# Fitting a minibinder to an AlpA family phage regulatory protein

The target, an AlpA family phage regulatory protein from Alteromonas: MTHIPHLKILRKSEVAETLGISLSGVREKTVHGLLPPFISLGPKKIGYLSHEIQAVISALSVGQGDEEIRKLISELVGKRKQYSEAITQSLFRPVGAEL

The starting minibinder: LHSFIHYYFYMEIFMKNGRIAAEEARQADGFSEAELNKAMRKAAAKAAELARRKAENPDLSLDELMDEFERFLDRIYFDDD

Computed backbone of the complex, before any changes:
């Protein structure tokens, strides 16, 4: 289970609050590829991965520009499948084998 | 005449964001096509209201109206409480 982040979901209003910007500011960043894409939580429900938002804040804190942030987001999205596969593999191990 | 020109300018701005929000709602798999079309008509009506208010009252902040529109879009497309 190495490198699996602490999974927490943020709603769009929480993303805006965390970034210190308005909802229209979240829209603007999203349109320019400067925020991670949402995930579906079910019918009419979306959310954002907190660790992905934190990674963007971290990049901003050291003065990274738009292209660096877009590259970071591409890497974050690419890791989503890796995390899902790691968790799934853990769930299918026989219980007795862990001993 | 100038009010009508400004109205269509602001309507374009709001409708661009309304279309993006509708596409997000489609991707979130929360609506039938009929429900989505009904919601899109509500979004268009709200965009028209905001565009008219801005065209008639130039001192209103466009940024604040865009925030109002984003809150409206979230309410009609997503369960966000």
């Amino acid at each position: 289970m190495t490198h699996i982040p602490h999974l927490k979901i943020l709603r769009k209003s929480e993303v805006a609050e965390t970034l210190g910007i308005s909802l229209s500011g979240v829209r603007e960043k999203t349109v320019h590829g400067l925020l991670p894409p949402f995930i579906s939580l079910g019918p009419k429900k979306i959310g954002y991965l907190s660790h992905e938002i934190q990674a963007v804040i971290s990049a901003l804190s050291v003065g990274q520009g738009d292209e660096e942030i877009r590259k970071l987001i591409s890497e974050l999205v690419g890791k989503r499948k890796q995390y899902s596969e790691a968790i799934t593999q853990s769930l299918f191990r026989p219980v007795g084998a862990e001993l | 005449l100038h009010s009508f020109i400004h109205y269509y300018f602001y309507m374009e701005i709001f409708m661009k964001n309304g279309r993006i929000a509708a596409e997000e709602a489609r991707q979130a798999d929360g609506f039938s096509e009929a429900e989505l079309n009904k919601a899109m008509r509500k979004a268009a009506a709200k965009a028209a209201e905001l565009a008219r208010r801005k065209a008639e009252n130039p001192d209103l902040s466009l940024d604040e109206l865009m925030d109002e529109f984003e809150r409206f879009l979230d309410r009609i497309y997503f369960d966000d409480d």

The site spans the target's helical K12, S13, L23, S24, R27 and V31, strand residues including K45 and I46, and loop residues including R11, S22, F38 and K44. The binder meets it with helices 1 and 3, a loop after helix 1, and its tail.

Every structure and outcome here comes from computation, and none from an experiment. Each candidate is made from and compared with the template, the best design so far. Substitutions always refer to the binder.

## Helix 3 and the loops

Q: Is predicted binding enhanced by E70H with D74M?

A: No, it is greatly diminished. On helix 3, E70 forms a salt bridge with target R27, and D74 with target K12. Both negative charges go, which probably explains why no reliable complex emerges.

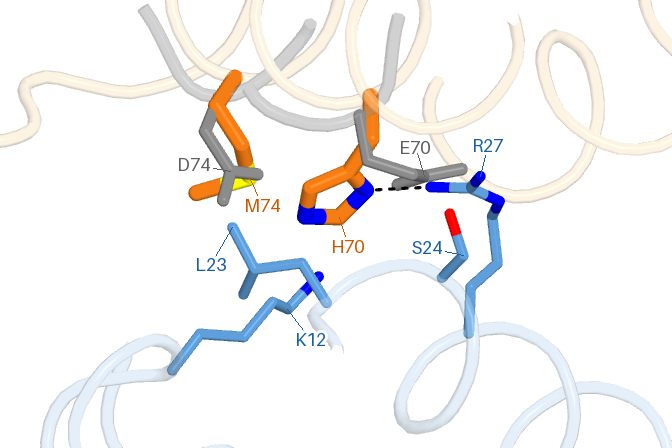
E70H and D74M near target K12, L23, S24 and R27, with old side chains gray, new ones orange and target residues blue. Dashes in these pictures mark polar contacts in a single prediction; a bond that most other predictions lack is treated as absent in the text.

Q: How does D63R with F78H fare against the template?

A: It is predicted to fare far worse. The tail's F78 rests against target K44 and I46, which the smaller, more polar histidine only grazes. Position 63 on helix 3 stays marginal, though arginine brings positive charge toward a basic site.

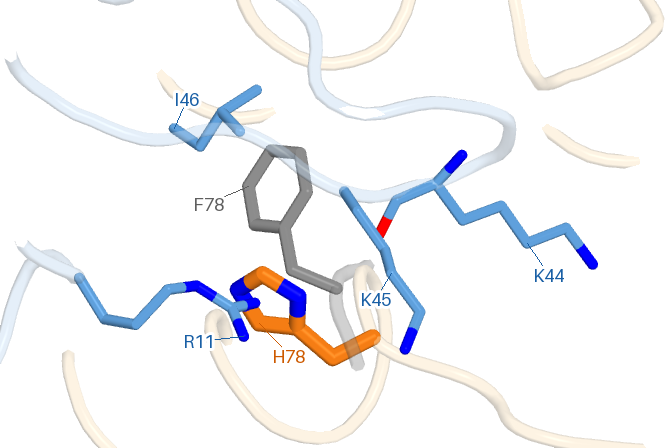
F78H beside target R11, K44, K45 and I46.

Q: My colleague thinks D29S with Y77F binds more poorly. Is that the prediction?

A: No, modelled binding is comparable, and the template stays. In the loop, S29 gains a backbone hydrogen bond to target K44, without evident benefit. Position 77, ending helix 3, only brushes that lysine with or without its hydroxyl.

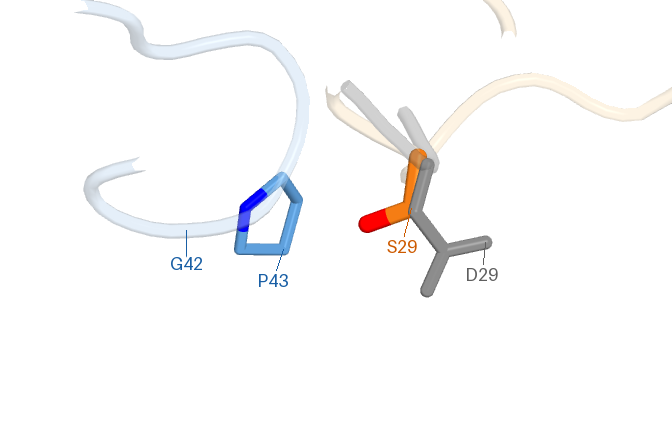
D29S near target G42 and P43.

Q: Assess whether G30A with F31E damages binding.

A: It does; predicted binding suffers. Loop position 30 loses its faint touch on target P43 and K44, while E31 lies against that lysine as F31 does. Contacts appear elsewhere, so losing glycine's flexibility or the aromatic surface may be the cost.

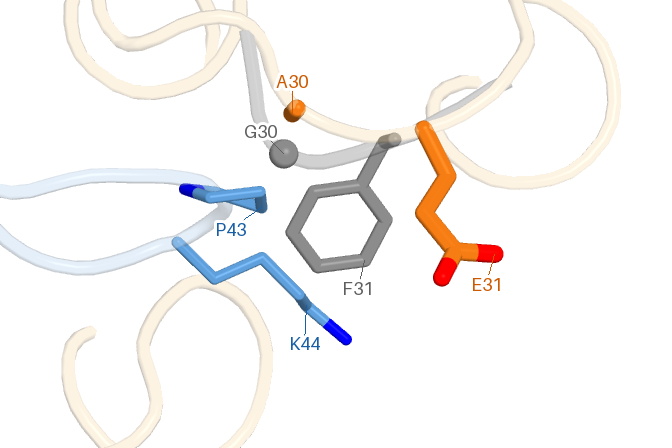
G30A and F31E beside target P43 and K44.

Q: Do D63T and F78M enhance binding?

A: No, it is predicted to diminish. T63 remains peripheral and M78 still meets target K44 and I46, but binder E70 loses contact with target S24. A flexible methionine may fill the spot less well than a ring.

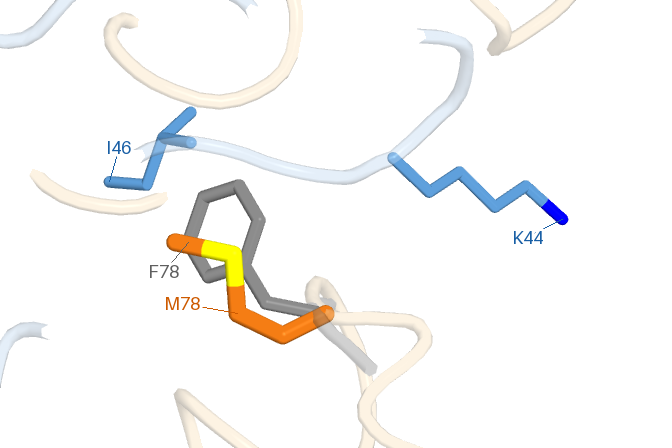
F78M against target K44 and I46.

Q: How does D67E with D81N fare?

A: It fares better in the prediction and becomes the template. On helix 3, D67 hydrogen-bonds to target S22 and S24. The longer E67 keeps its bonds to target S24, lies against S22 and L23, and bonds to the L23 backbone. An acid suits the exposed backbone NH groups typical of a helix's start. N81, unlike D81, lightly reaches target R11, K12, S13 and I46. Either substitution may contribute.

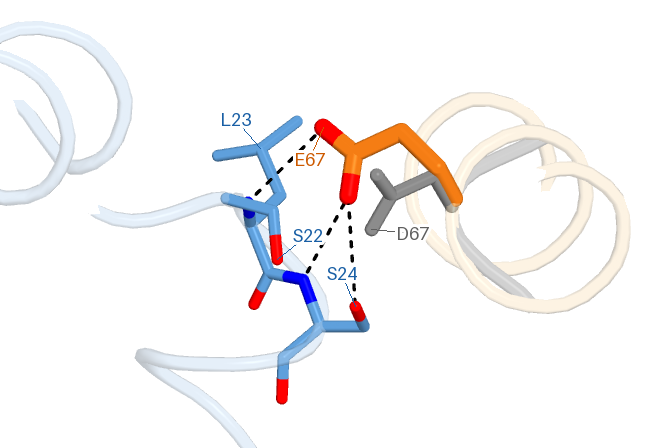
D67E beside target S22, L23 and S24.

## Helix 1, helix 3 and the tail

Q: Is my colleague right that N17A with D79E binds more poorly?

A: Yes, according to the prediction. On helix 1, N17 leans on target R27, which alanine scarcely reaches. In the tail, E79 keeps the backbone bond to target K44 and adds contact with it. The shortening at 17 is a plausible cause, though unproven.

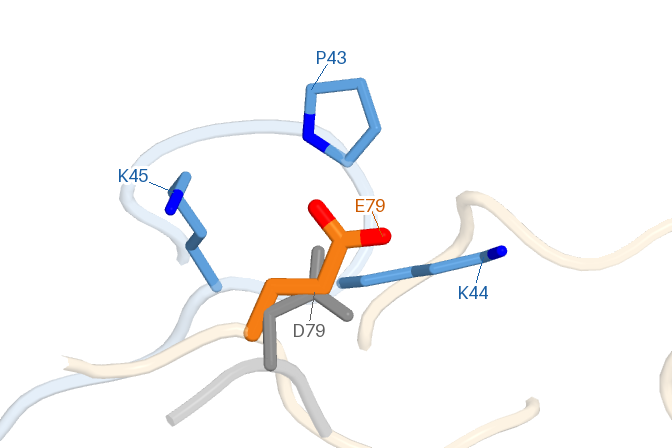
D79E near target P43, K44 and K45.

Q: Assess whether I20D with E70Q harms binding.

A: It does; predicted binding suffers severely, with no dependable placement. I20 on helix 1 covers target R27 and V31, and aspartate is a poor match for valine. Glutamine keeps the shape of E70 but lacks the charge for its salt bridge.

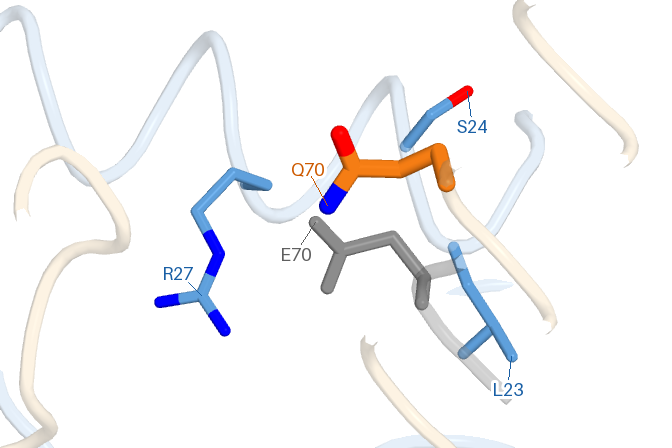
E70Q, laid onto the template's pose, near target L23, S24 and R27.

Q: Is binding enhanced by Q27G with D74Q?

A: No, it is greatly diminished in the model, and the binder's position becomes uncertain. Q27 only skims target F38, but glycine may destabilize helix 1. Neutral Q74 cannot form the salt bridge to target K12.

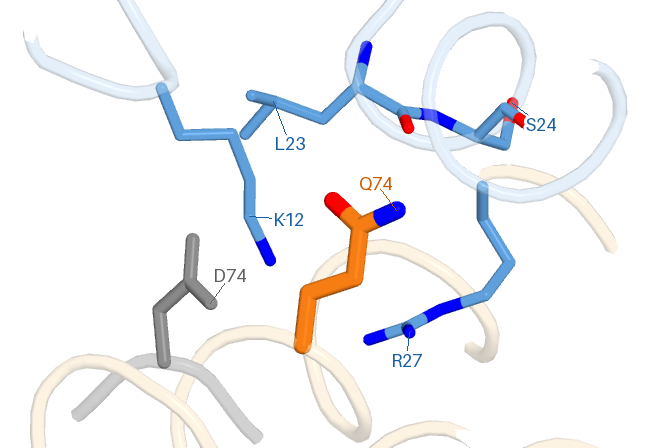
D74Q, laid onto the template's pose, near target K12, L23, S24 and R27.

Q: How does the M66I, F78L candidate compare with the template?

A: It is predicted to fare worse. On helix 3, I66 loses methionine's slight touch on target S24, while L78 still meets target K44 and I46. Helix 1 contacts shift, and binder E67 loses its hold on target S22 and the L23 backbone, suggesting altered seating.

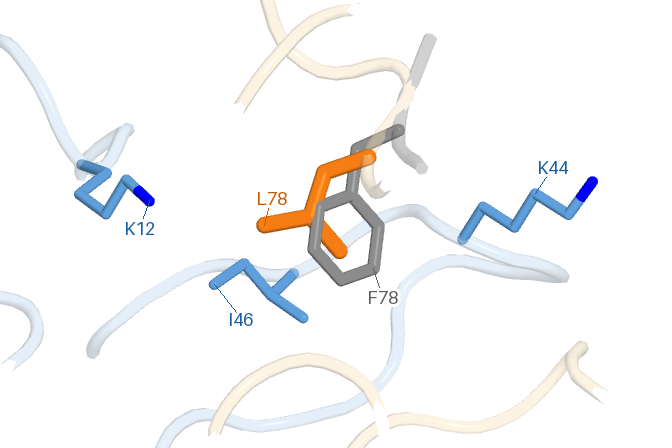
F78L near target K12, K44 and I46.

Q: My colleague expects poorer binding from Y77W with N81D. Do you agree?

A: Yes, the prediction agrees. Tryptophan reaches target K44 no better than tyrosine. D81 retains only a faint touch on target R11, and binder D80 loses its backbone bond to that arginine. A looser tail may outweigh the salt bridges gained elsewhere.

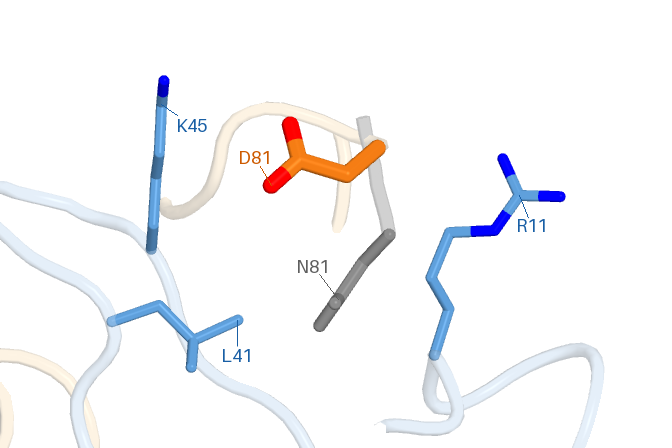
N81D, with the old binder laid onto the new pose, near target R11, L41 and K45.

Q: Assess whether E70Q with F78L damages binding.

A: It does; predicted binding suffers badly, and no trustworthy complex forms. F78L alongside M66I still gives a defined complex, so suspicion falls on E70Q and the lost charge opposite target R27.

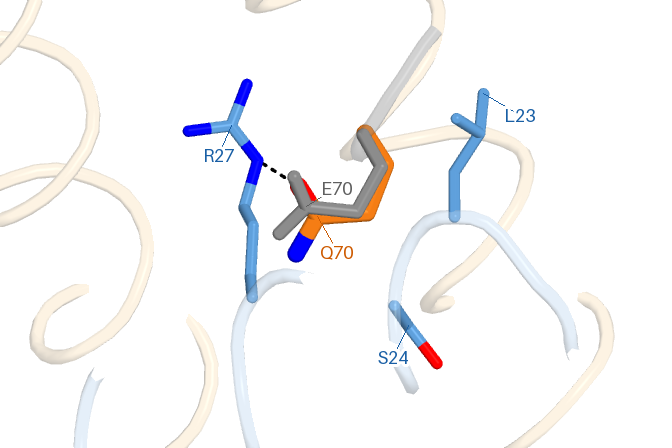
E70Q beside target L23, S24 and R27.

## The loops and the two contacting helices

Q: Does N17L with D29M enhance binding?

A: No, computed binding is diminished. L17 keeps the contact with target R27 and M29 gains a backbone bond to target K44, while binder D80 loses its backbone bond to target R11. These contacts do not clearly explain the decline.

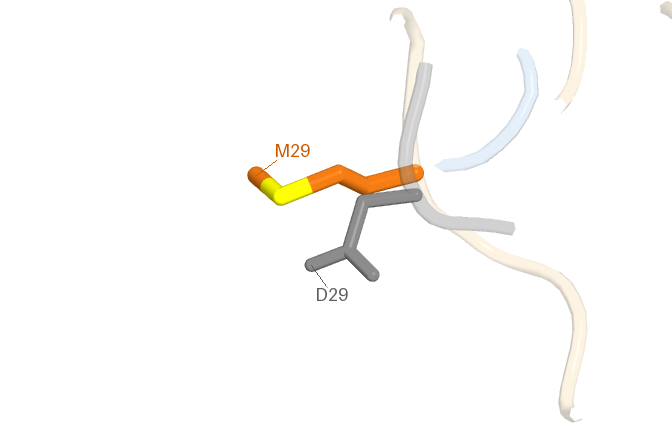
D29M, with no target residue close enough to be drawn.

Q: Briefly, how does G30L with Y77E fare?

A: Far worse, the prediction says, with no settled placement. Both original residues only brush target K44. Leucine may crowd a loop that needs glycine, consistent with the G30A candidate, or losing the ring at 77 may disturb the binder's fold.

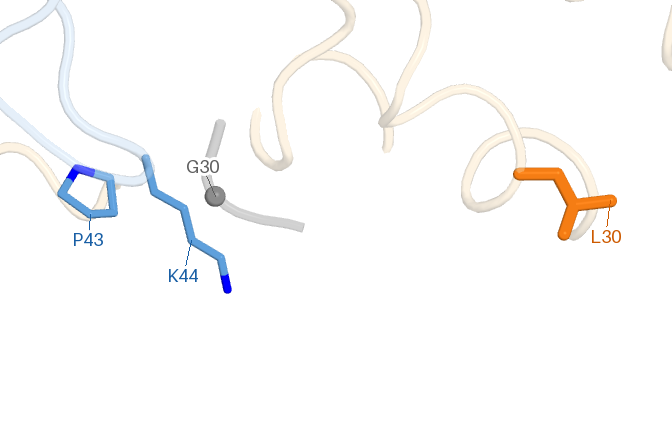
G30L, laid onto the template's pose, near target P43 and K44.

Q: Is it true, as my colleague thinks, that E24L with N81T binds more poorly?

A: Yes, much more poorly, as modelled. On helix 1, E24 forms a salt bridge with target R27 and touches F38. Leucine spreads over target R27, T30, V31, F38 and I46 but cannot pair charges. T81 loses touch with the target, and binder E67 loses contacts. Broader hydrophobic contact apparently does not compensate.

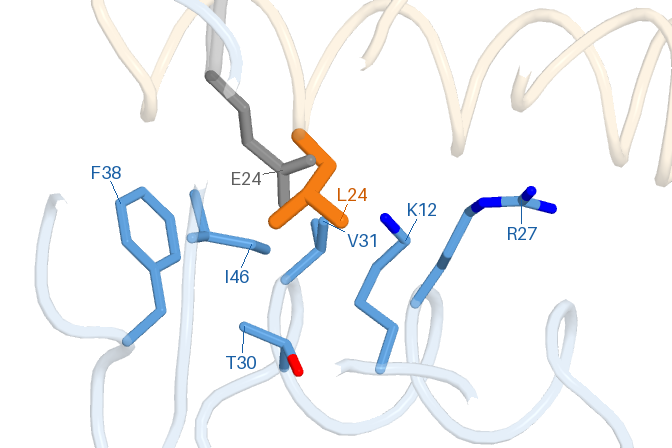
E24L among target K12, R27, T30, V31, F38 and I46.

Q: Assess whether E67K with E70K impairs binding.

A: It does; predicted binding suffers greatly, leaving no reliable complex. Lysine at 67 cannot accept hydrogen bonds from the target's L23 and S24 backbone, and lysine at 70 would be expected to repel target R27.

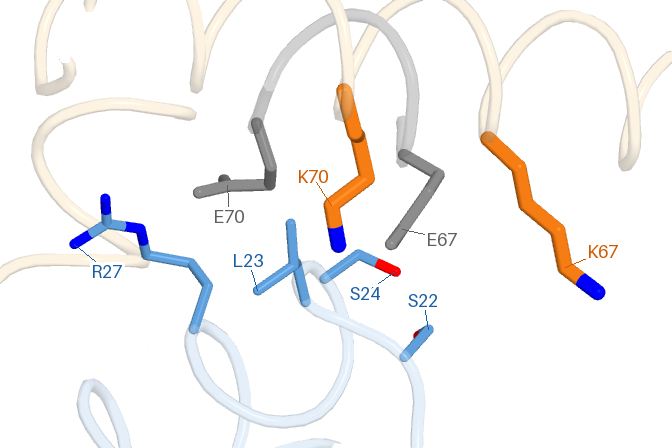
E67K and E70K, laid onto the template's pose, near target S22, L23, S24 and R27.

Q: Is binding enhanced by I20L with E24D?

A: Yes, predicted binding is enhanced, and this becomes the template. L20 still covers target R27 and V31, and D24 keeps the salt bridge to target R27 and the contact with F38. Binder N81 gains a backbone bond to target S13. The same chemistry in different shapes may seat helix 1 better, though neither substitution is isolated.

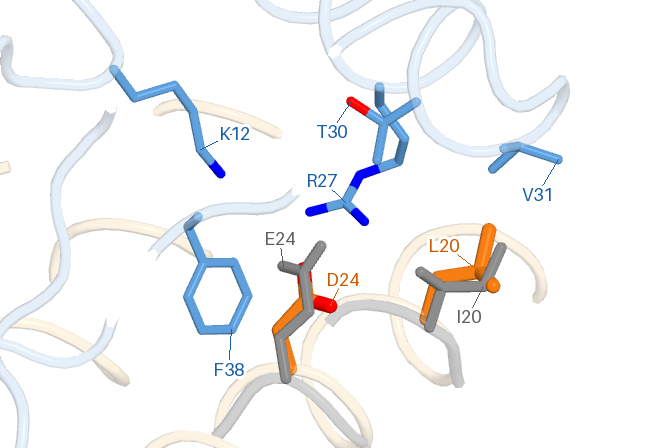
I20L and E24D near target K12, R27, T30, V31 and F38.

Q: How does E67R with D79F fare against the template?

A: It is predicted to fare far worse, with no dependable placement. Arginine replaces the hydrogen-bond acceptor facing target L23 and S24 with a donor. D79 bonds to target K44 through its backbone, but phenylalanine removes another acid beside a basic patch.

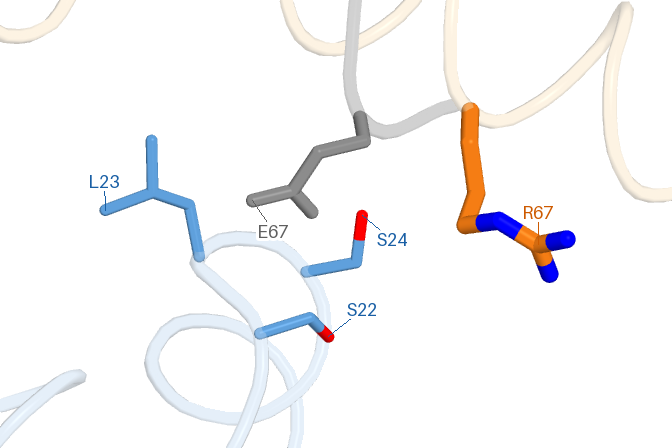
E67R, laid onto the template's pose, near target S22, L23 and S24.

## The whole interface

The best design carries I20L, E24D, D67E and D81N, and is predicted to bind far better than the start: LHSFIHYYFYMEIFMKNGRLAAEDARQADGFSEAELNKAMRKAAAKAAELARRKAENPDLSLDELMEEFERFLDRIYFDDN

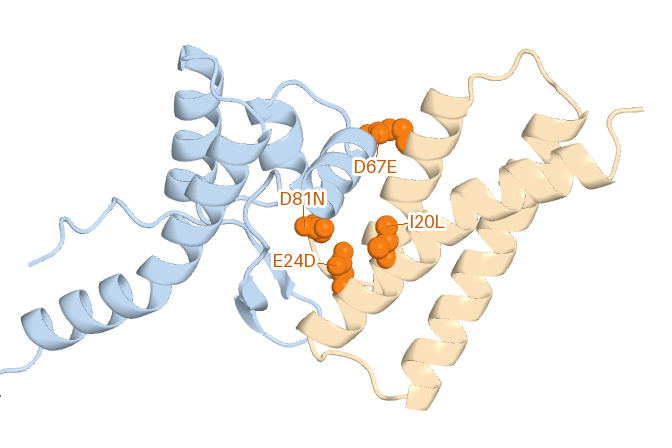
The final complex, with the target pale blue, the binder pale orange and side chains that differ from the start as orange spheres.

Because substitutions come in pairs, preferences at single positions are inferences. The predictions favor acids facing this basic site: D24 and E70 at target R27, D74 at target K12, and E67 at the target's L23 and S24 backbone. They favor leucine at 20 over target V31, and phenylalanine at 78 against target K44 and I46.

The favored design also keeps N17 beside target R27, and G30 and F31 in the loop. In its tail, D79 bonds to the target's K44 backbone, D80 pairs with target K45, and N81 bonds to the backbone of target K12 and S13.

The predictions argue against neutralizing or reversing the helical acids, putting charge at 20, or replacing G30 or F78. Extra contacts alone are no guide, since several candidates gain them and are still predicted to bind worse.